User: The target is a winged helix-turn-helix domain-containing protein: MSTNTKNQTNRILRYLRSGRGITPMSALTRFKCMRLAARIEELRDAGIRIHSRMMNRGGKRFACYSLA

The starting binder is a nanobody: QVQLQESGGGLVQAGGSLRLSCAASGSIEEVYSEGWYRQAPGKQRELVAAIIFEIIDIYANSVKGRFTISRDNAANTVYLQMNSLKPEDTAVYYCNVRLRRGGSRVQEYWGQGTQVTVSS

Folding the sequences together gives this model.
Amino acid sequence: MSTNTKNQTNRILRYLRSGRGITPMSALTRFKCMRLAARIEELRDAGIRIHSRMMNRGGKRFACYSLA
Amino acid sequence: QVQLQESGGGLVQAGGSLRLSCAASGSIEEVYSEGWYRQAPGKQRELVAAIIFEIIDIYANSVKGRFTISRDNAANTVYLQMNSLKPEDTAVYYCNVRLRRGGSRVQEYWGQGTQVTVSS
């Protein structure tokens, strides 16, 4: 992983640790993260337990991730 | 293979301090996480502290303010400084790393465990 990718992944971890869930849209707007699922997989590989659920809004389905 | 050697456990009075060390050997390409878990008799192993992607330290709520995780890159060693120890900290402490070697998947490695006993 590049240093920039590690930094983005760690910022997402800090956000999750604040008690919030994260979606692809909030990851894009807050962290300029275009591949949230990949960042989540990196955190899971680091041993972080992350719950995911599918949400529907405006006819679109997307994942929402939060700490387990 | 990667091998982890823990040291620094022992018997200590409540309020005392111990410092655990975990020295890693082997070929390592990238570290995802490194840290400490503990397991008391009859309980599940729980995370104590970890360093994530070499940047963020995380702690179990029960140890925040009392325990500090750190690493020494020159010694390739991770430390857990345990201050203000309580009897409920009594457990076997295990070093854990998640890392890649030679382009392989992320793999998890465990130390053998070191006993920490805190008497009242």
């Amino acid at each position: 992983m590049s240093t920039n990718t590690k930094n983005q992944t760690n910022r997402i971890l800090r956000y999750l640790r604040s008690g919030r869930g994260i979606t692809p849209m909030s990851a894009l707007t807050r962290f300029k993260c275009m591949r949230l699922a990949a960042r989540i997989e990196e955190l899971r590989d680091a041993g972080i337990r992350i719950h995911s659920r599918m949400m529907n809004r405006g006819g679109k389905r997307f994942a929402c991730y939060s700490l387990a | 293979q990667v091998q982890l050697q823990e040291s620094g456990g022992g018997l200590v009075q409540a309020g005392g301090s111990l410092r655990l060390s975990c020295a890693a050997s082997g070929s390592i390409e990238e570290v995802y996480s490194e840290g400490w878990y503990r397991q008391a008799p009859g309980k599940q192993r729980e995370l104590v502290a970890a360093i994530i992607f070499e940047i963020i330290d995380i702690y179990a709520n029960s140890v925040k303010g009392r325990f500090t995780i750190s690493r020494d890159n020159a010694a390739n060693t991770v430390y857990l400084q345990m201050n203000s120890l309580k009897p409920e900290d009594t457990a076997v402490y295990y070093c854990n790393v998640r890392l890649r070697r030679g382009g392989s998947r992320v793999q998890e490695y465990w130390g053998q465990g070191t006993q920490v006993t805190v008497s009242s």

Where do they meet?

Advisor: The site is mostly helical, spanning target Lys6 to Arg17 and Glu42 to Ala46, with Met1, Gly47 and Ile48 in loops. All structures and outcomes here are computed predictions rather than measurements. Numbering is sequential along each chain, and residues are the binder's unless identified as the target's. Each variant is compared with the reference, the best design so far.

User: Does Glu30Asp + Asp57Ile damage predicted binding?

Advisor: It doesn't; predicted binding improves, and this variant becomes the reference. Asp30 packs less but keeps the hydrogen bond to target Met1's backbone and the salt bridge to target Lys6. Position 57, previously without steady contact, grazes target Arg17, while Tyr32 gains packing against target Glu42. Neither change can be credited alone.

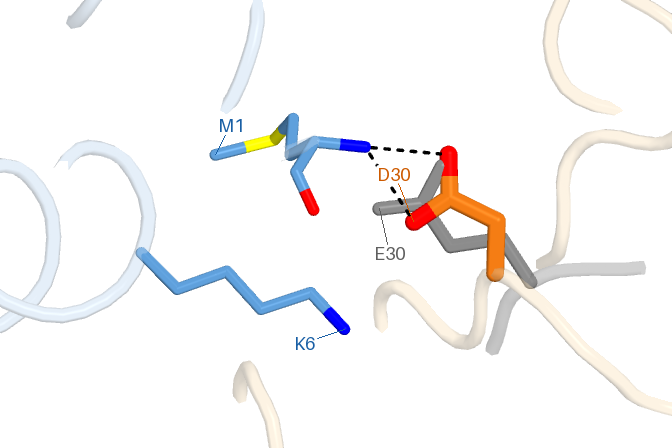
Glu30Asp beside target Met1 and Lys6, with the old side chain gray, the new orange and target residues blue. Each close-up shows one of several predicted models, with close polar atoms joined by dashes; some don't hold up in repeat predictions, and the text doesn't count them.

User: How would Ser33Asn + Ile55Phe change engagement?

Advisor: It greatly weakens predicted engagement, leaving no reliable pose. In the reference, CDR1's Ser33 hydrogen-bonds to target Ala46's backbone, and CDR2's Ile55 skims the target. Larger side chains may fit poorly.

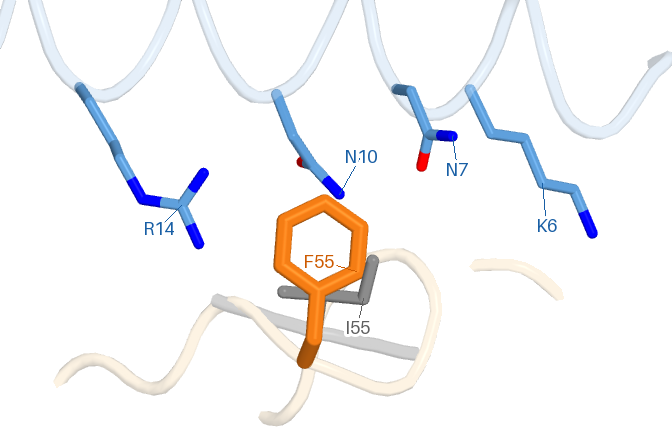
Ile55Phe overlaid on the reference pose, near target Asn7, Asn10 and Arg14.

User: With only Ile55Arg + Ile56Val, would predicted binding remain the same?

Advisor: No, it is predicted to increase, and both changes carry forward. Arg55 turns a glancing contact into a hydrogen bond with target Asn7, although it sits near the similarly positive target Arg14. The smaller Val56 preserves packing against target Asn10, Leu13 and Arg14.

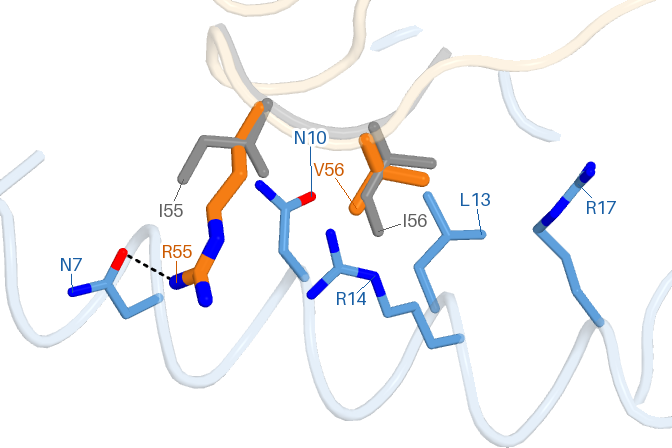
Ile55Arg + Ile56Val with target Asn7, Asn10, Leu13 and Arg14.

User: Assess whether Arg55Thr + Arg98Gln harms the interface.

Advisor: It does; modelled binding suffers badly, with no dependable placement. Losing Arg55's bond to target Asn7, or Arg98's CDR3 packing against target Ala46 and Gly47, could be responsible.

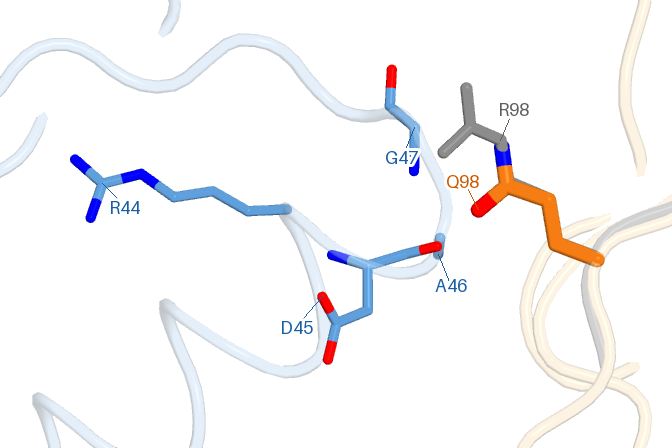
Arg98Gln overlaid on the reference pose, near target Ala46 and Gly47.

User: What does Tyr32Asp + Ile52Arg + Ile58Asn + Val106Ile do to engagement?

Advisor: Predicted engagement falls sharply, and the pose is uncertain. Charges replace Tyr32, which lies against the acidic target Glu42 and Asp45, and Ile52, which covers the hydrophobic target Leu13 and Ile48. Both are plausible mismatches, though neither is isolated.

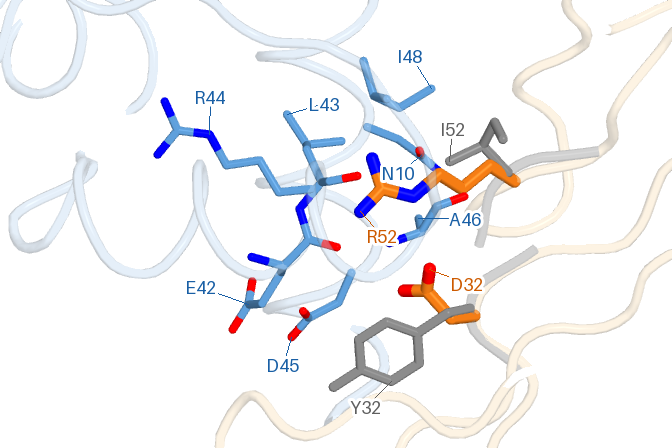
Tyr32Asp + Ile52Arg overlaid on the reference pose, near target Glu42, Asp45 and Ile48.

User: Would Tyr32Val + Arg98Leu leave predicted binding as it is?

Advisor: No, it is expected to drop steeply, and no convincing pose emerges. Shorter side chains may fail to cover the surface around target Ala46, which both original residues touch.

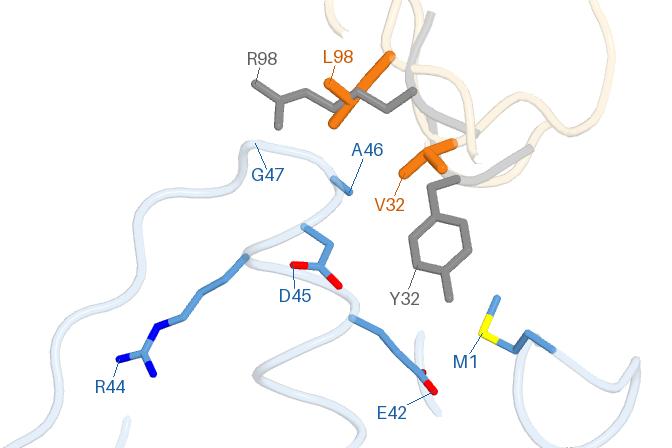
Tyr32Val + Arg98Leu with target Glu42, Asp45, Ala46 and Gly47.

User: Is Ile52Met + Ile58Gln damaging?

Advisor: It is; computed binding suffers greatly. Met52 still contacts target Leu13 and Ile48 but loses the backbone hydrogen bond to target Asn10. Gln58 gives up the packing against target Arg17. The branched isoleucines may seat CDR2 better than these flexible replacements.

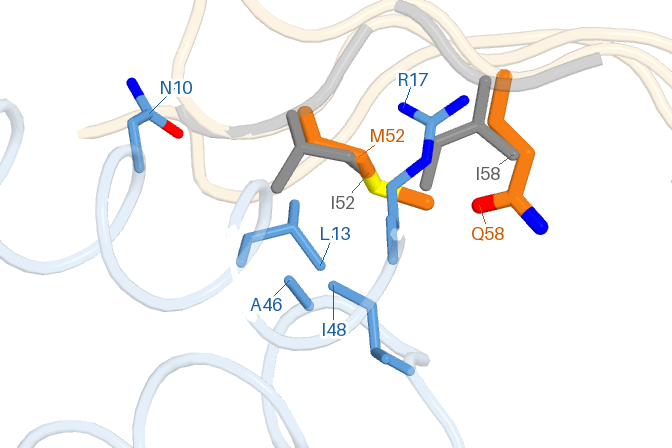
Ile52Met + Ile58Gln with target Asn10, Leu13, Arg17 and Ile48.

User: How does Tyr32His + Ser33Thr + Ile58Phe + Val106Ser affect engagement?

Advisor: It weakens predicted engagement severely. The original residues meet target Arg17, Asp45 and Ala46, among others, but without a trustworthy new pose the cause stays unclear.

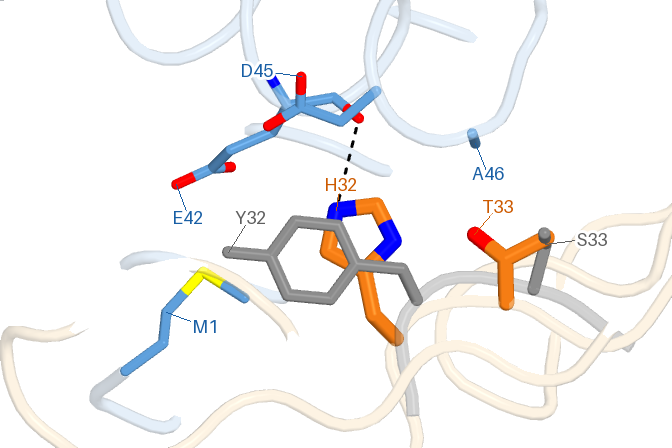
Tyr32His + Ser33Thr with target Met1, Glu42, Asp45 and Ala46.

User: Would predicted binding hold steady with Tyr32Leu + Ser33Lys + Phe53Leu + Arg55Gln?

Advisor: No, it is predicted to decrease. Both leucines reach fewer target residues than the aromatic rings, and Lys33 loses the bond to target Ala46. New links from Gln55 to target Asn10 and from Arg100 to target Asp45 apparently cannot compensate.

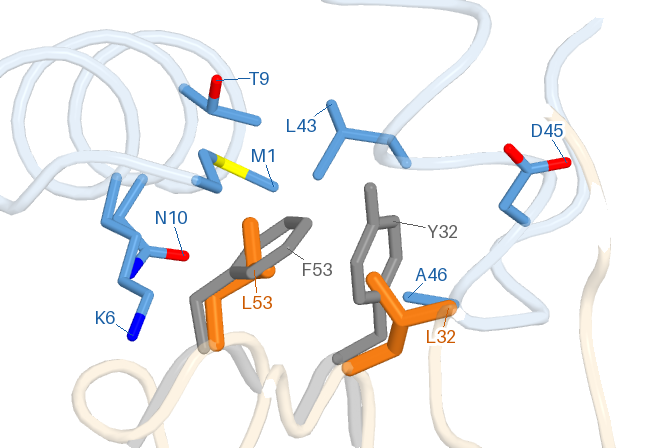
Tyr32Leu + Phe53Leu with target Met1, Thr9, Asn10 and Ala46.

User: Does Asp30Tyr + Val56Tyr hurt the interface?

Advisor: It does; modelled binding is far worse. Tyr30 rests against target Lys6 but forfeits that salt bridge and the hydrogen bond to target Met1. Tyr56 extends its packing to target Arg17, so wider coverage alone seems insufficient.

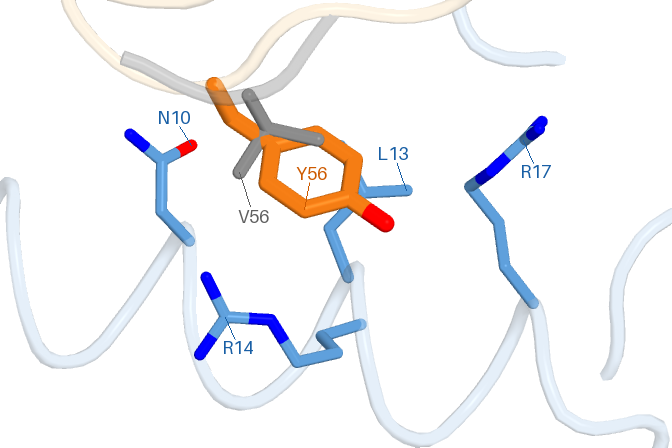
Val56Tyr with target Asn10, Leu13, Arg14 and Arg17.

User: How would Val31Ile + Ile58Phe alter engagement?

Advisor: Predicted engagement becomes much weaker. Position 31 loses its faint touch on target Lys6, and position 58 switches from target Arg17 to target Ile48. The ring may not fit where isoleucine sits.

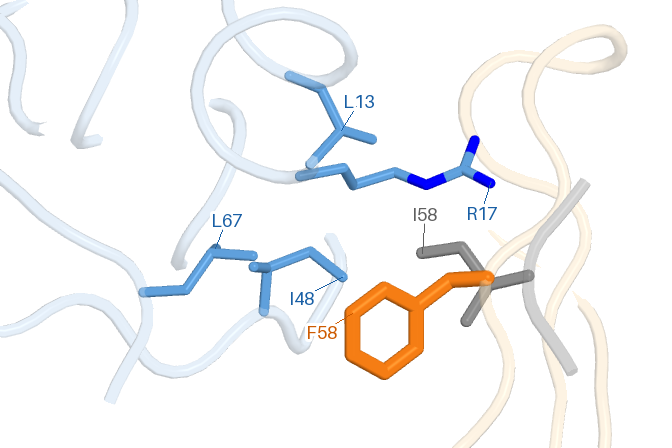
Ile58Phe with target Leu13, Arg17 and Ile48.

User: If Glu54Gly + Ile58Glu were the only difference, would predicted binding be the same?

Advisor: No, computed binding falls a long way. Gly54 loses the salt bridge to target Lys6, while Glu58 keeps its packing against target Arg17 and adds a salt bridge there. That exchange doesn't explain so large a drop.

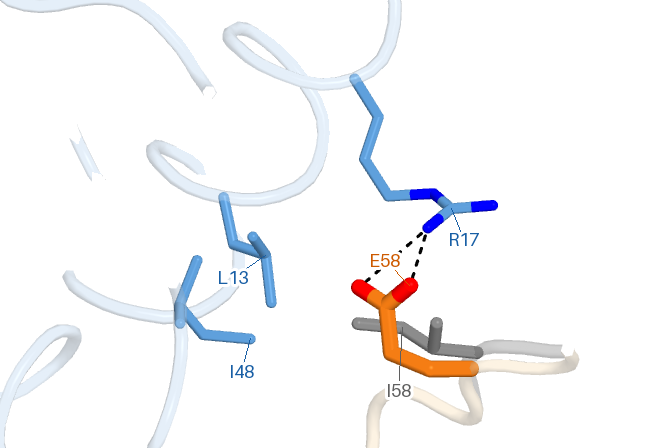
Ile58Glu with target Leu13, Arg17 and Ile48.

User: Assess whether Glu29Phe + Glu54Asp + Arg55Glu + Ser104Gly does damage.

Advisor: It doesn't; predicted binding improves, making this the reference. Glu55 gives up the bond to target Asn7 but replaces a like-charge pairing with a salt bridge to target Arg14, a plausible though unisolated source of the gain. Asp54 keeps the bridge to target Lys6, while Asp30 loses its own. Positions 29 and 104 make no steady contact before or after.

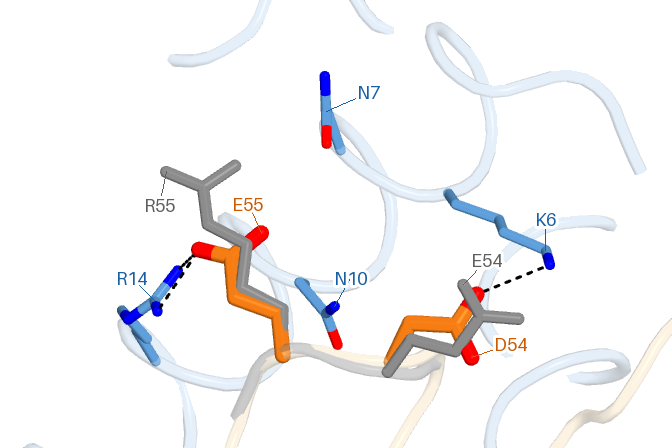
Glu54Asp + Arg55Glu with target Lys6, Asn7 and Arg14.

User: What happens to engagement with Phe53Tyr + Asp54Tyr?

Advisor: It is predicted to weaken greatly. Tyr53 gains a hydrogen bond to target Glu42 but loses contact with target Asn10, Leu43 and Ala46, and Tyr54 drops the bridge to target Lys6. Ser33's hydrogen bond also disappears, suggesting that the disturbance reaches CDR1.

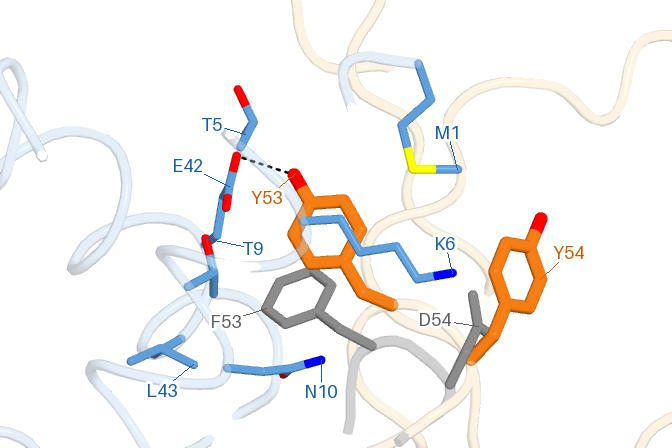
Phe53Tyr + Asp54Tyr with target Lys6, Asn10 and Glu42.

User: Would Ser33Asn + Ile57Val leave predicted binding unchanged?

Advisor: No, modelled binding decreases sharply. Both positions keep their contacts, but Asp30 and Tyr32 lose hold of target Met1, and Tyr32 also leaves target Glu42. The cost may therefore be indirect.

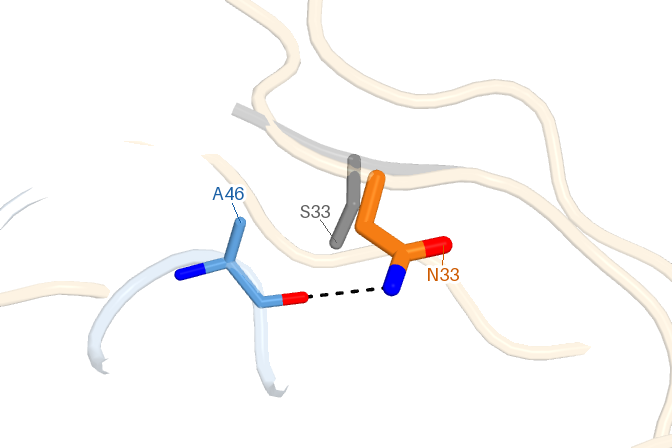
Ser33Asn beside target Ala46.

User: Does Asp54Gly + Val56Thr impair the interface?

Advisor: It doesn't; predicted binding is about the same, and the reference stays. Gly54 loses the bridge to target Lys6, but Asp30 regains one, perhaps compensating. Thr56 trades packing against target Asn10 and Arg14 for a hydrogen bond to that asparagine.

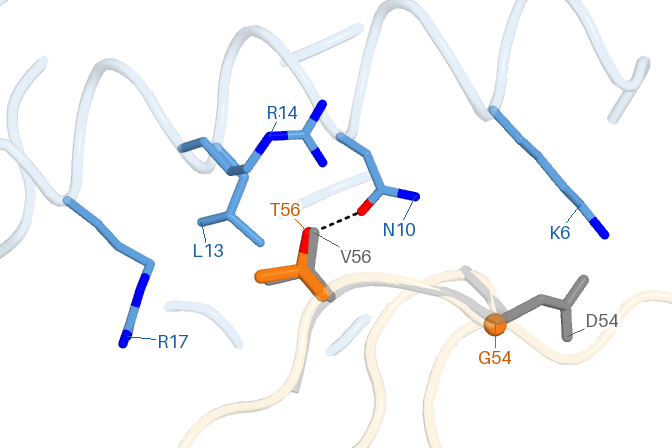
Asp54Gly + Val56Thr with target Lys6, Asn10, Leu13 and Arg14.

User: How would Tyr32Phe + Ile52Met + Asp54Leu + Val56Trp change engagement?

Advisor: It leaves predicted engagement far weaker, and the pose shifts. Trp56 reaches target Arg17, but Phe32 leaves target Asp45 and Ala46, Met52 loses the backbone bond to target Asn10, and Leu54 cannot bridge to target Lys6. Asp30 and Ser33 lose their hydrogen bonds too. The added bulk may help displace the loops.

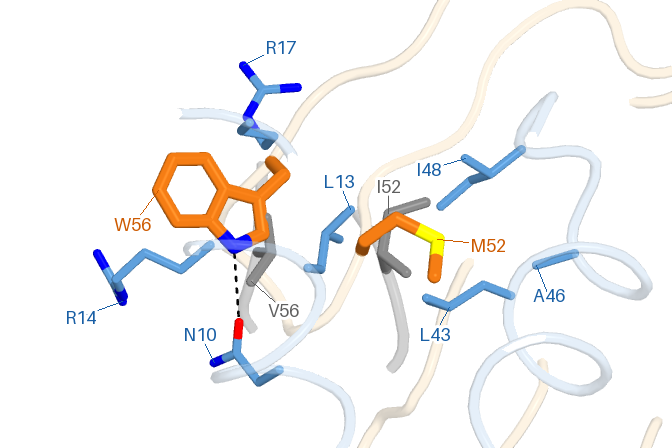
Ile52Met + Val56Trp with target Asn10, Leu13, Arg17 and Ile48.

User: Which design is best overall?

Advisor: The one carrying Glu29Phe + Glu30Asp + Glu54Asp + Ile55Glu + Ile56Val + Asp57Ile + Ser104Gly. It has a confidently modelled interface and far better predicted binding than the start.

Its sequence is: QVQLQESGGGLVQAGGSLRLSCAASGSIFDVYSEGWYRQAPGKQRELVAAIIFDEVIIYANSVKGRFTISRDNAANTVYLQMNSLKPEDTAVYYCNVRLRRGGGRVQEYWGQGTQVTVSS

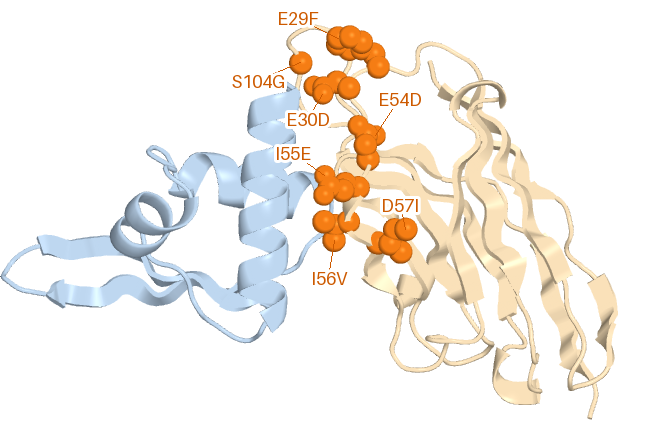
The final complex, with the target pale blue, the binder pale orange and side chains that differ from the start as orange spheres.

User: What does this target want from a binder?

Advisor: The predictions favor an aromatic center, with Tyr32 and Phe53 covering the surface around target Met1, Glu42 and Ala46. Beside it, they favor compact, branched side chains: Ile52 against target Leu13 and Ile48, Val56 against target Leu13, and Ile58 against target Arg17. Asp30 and the small Ser33 hydrogen-bond to the target's backbone, CDR2's backbone bonds to target Asn10, and Arg98 and Val106 cover target Asp45 to Gly47.

Acidic residues at 54 and 55 complement target Lys6 and Arg14, although Gly54 is tolerated alongside Thr56. The predictions disfavor variants that replace the central aromatics, Ile52, Ile58 or Arg98, enlarge Ser33, or put a large ring at 56. Because every variant combines changes, these preferences for single positions remain inferences.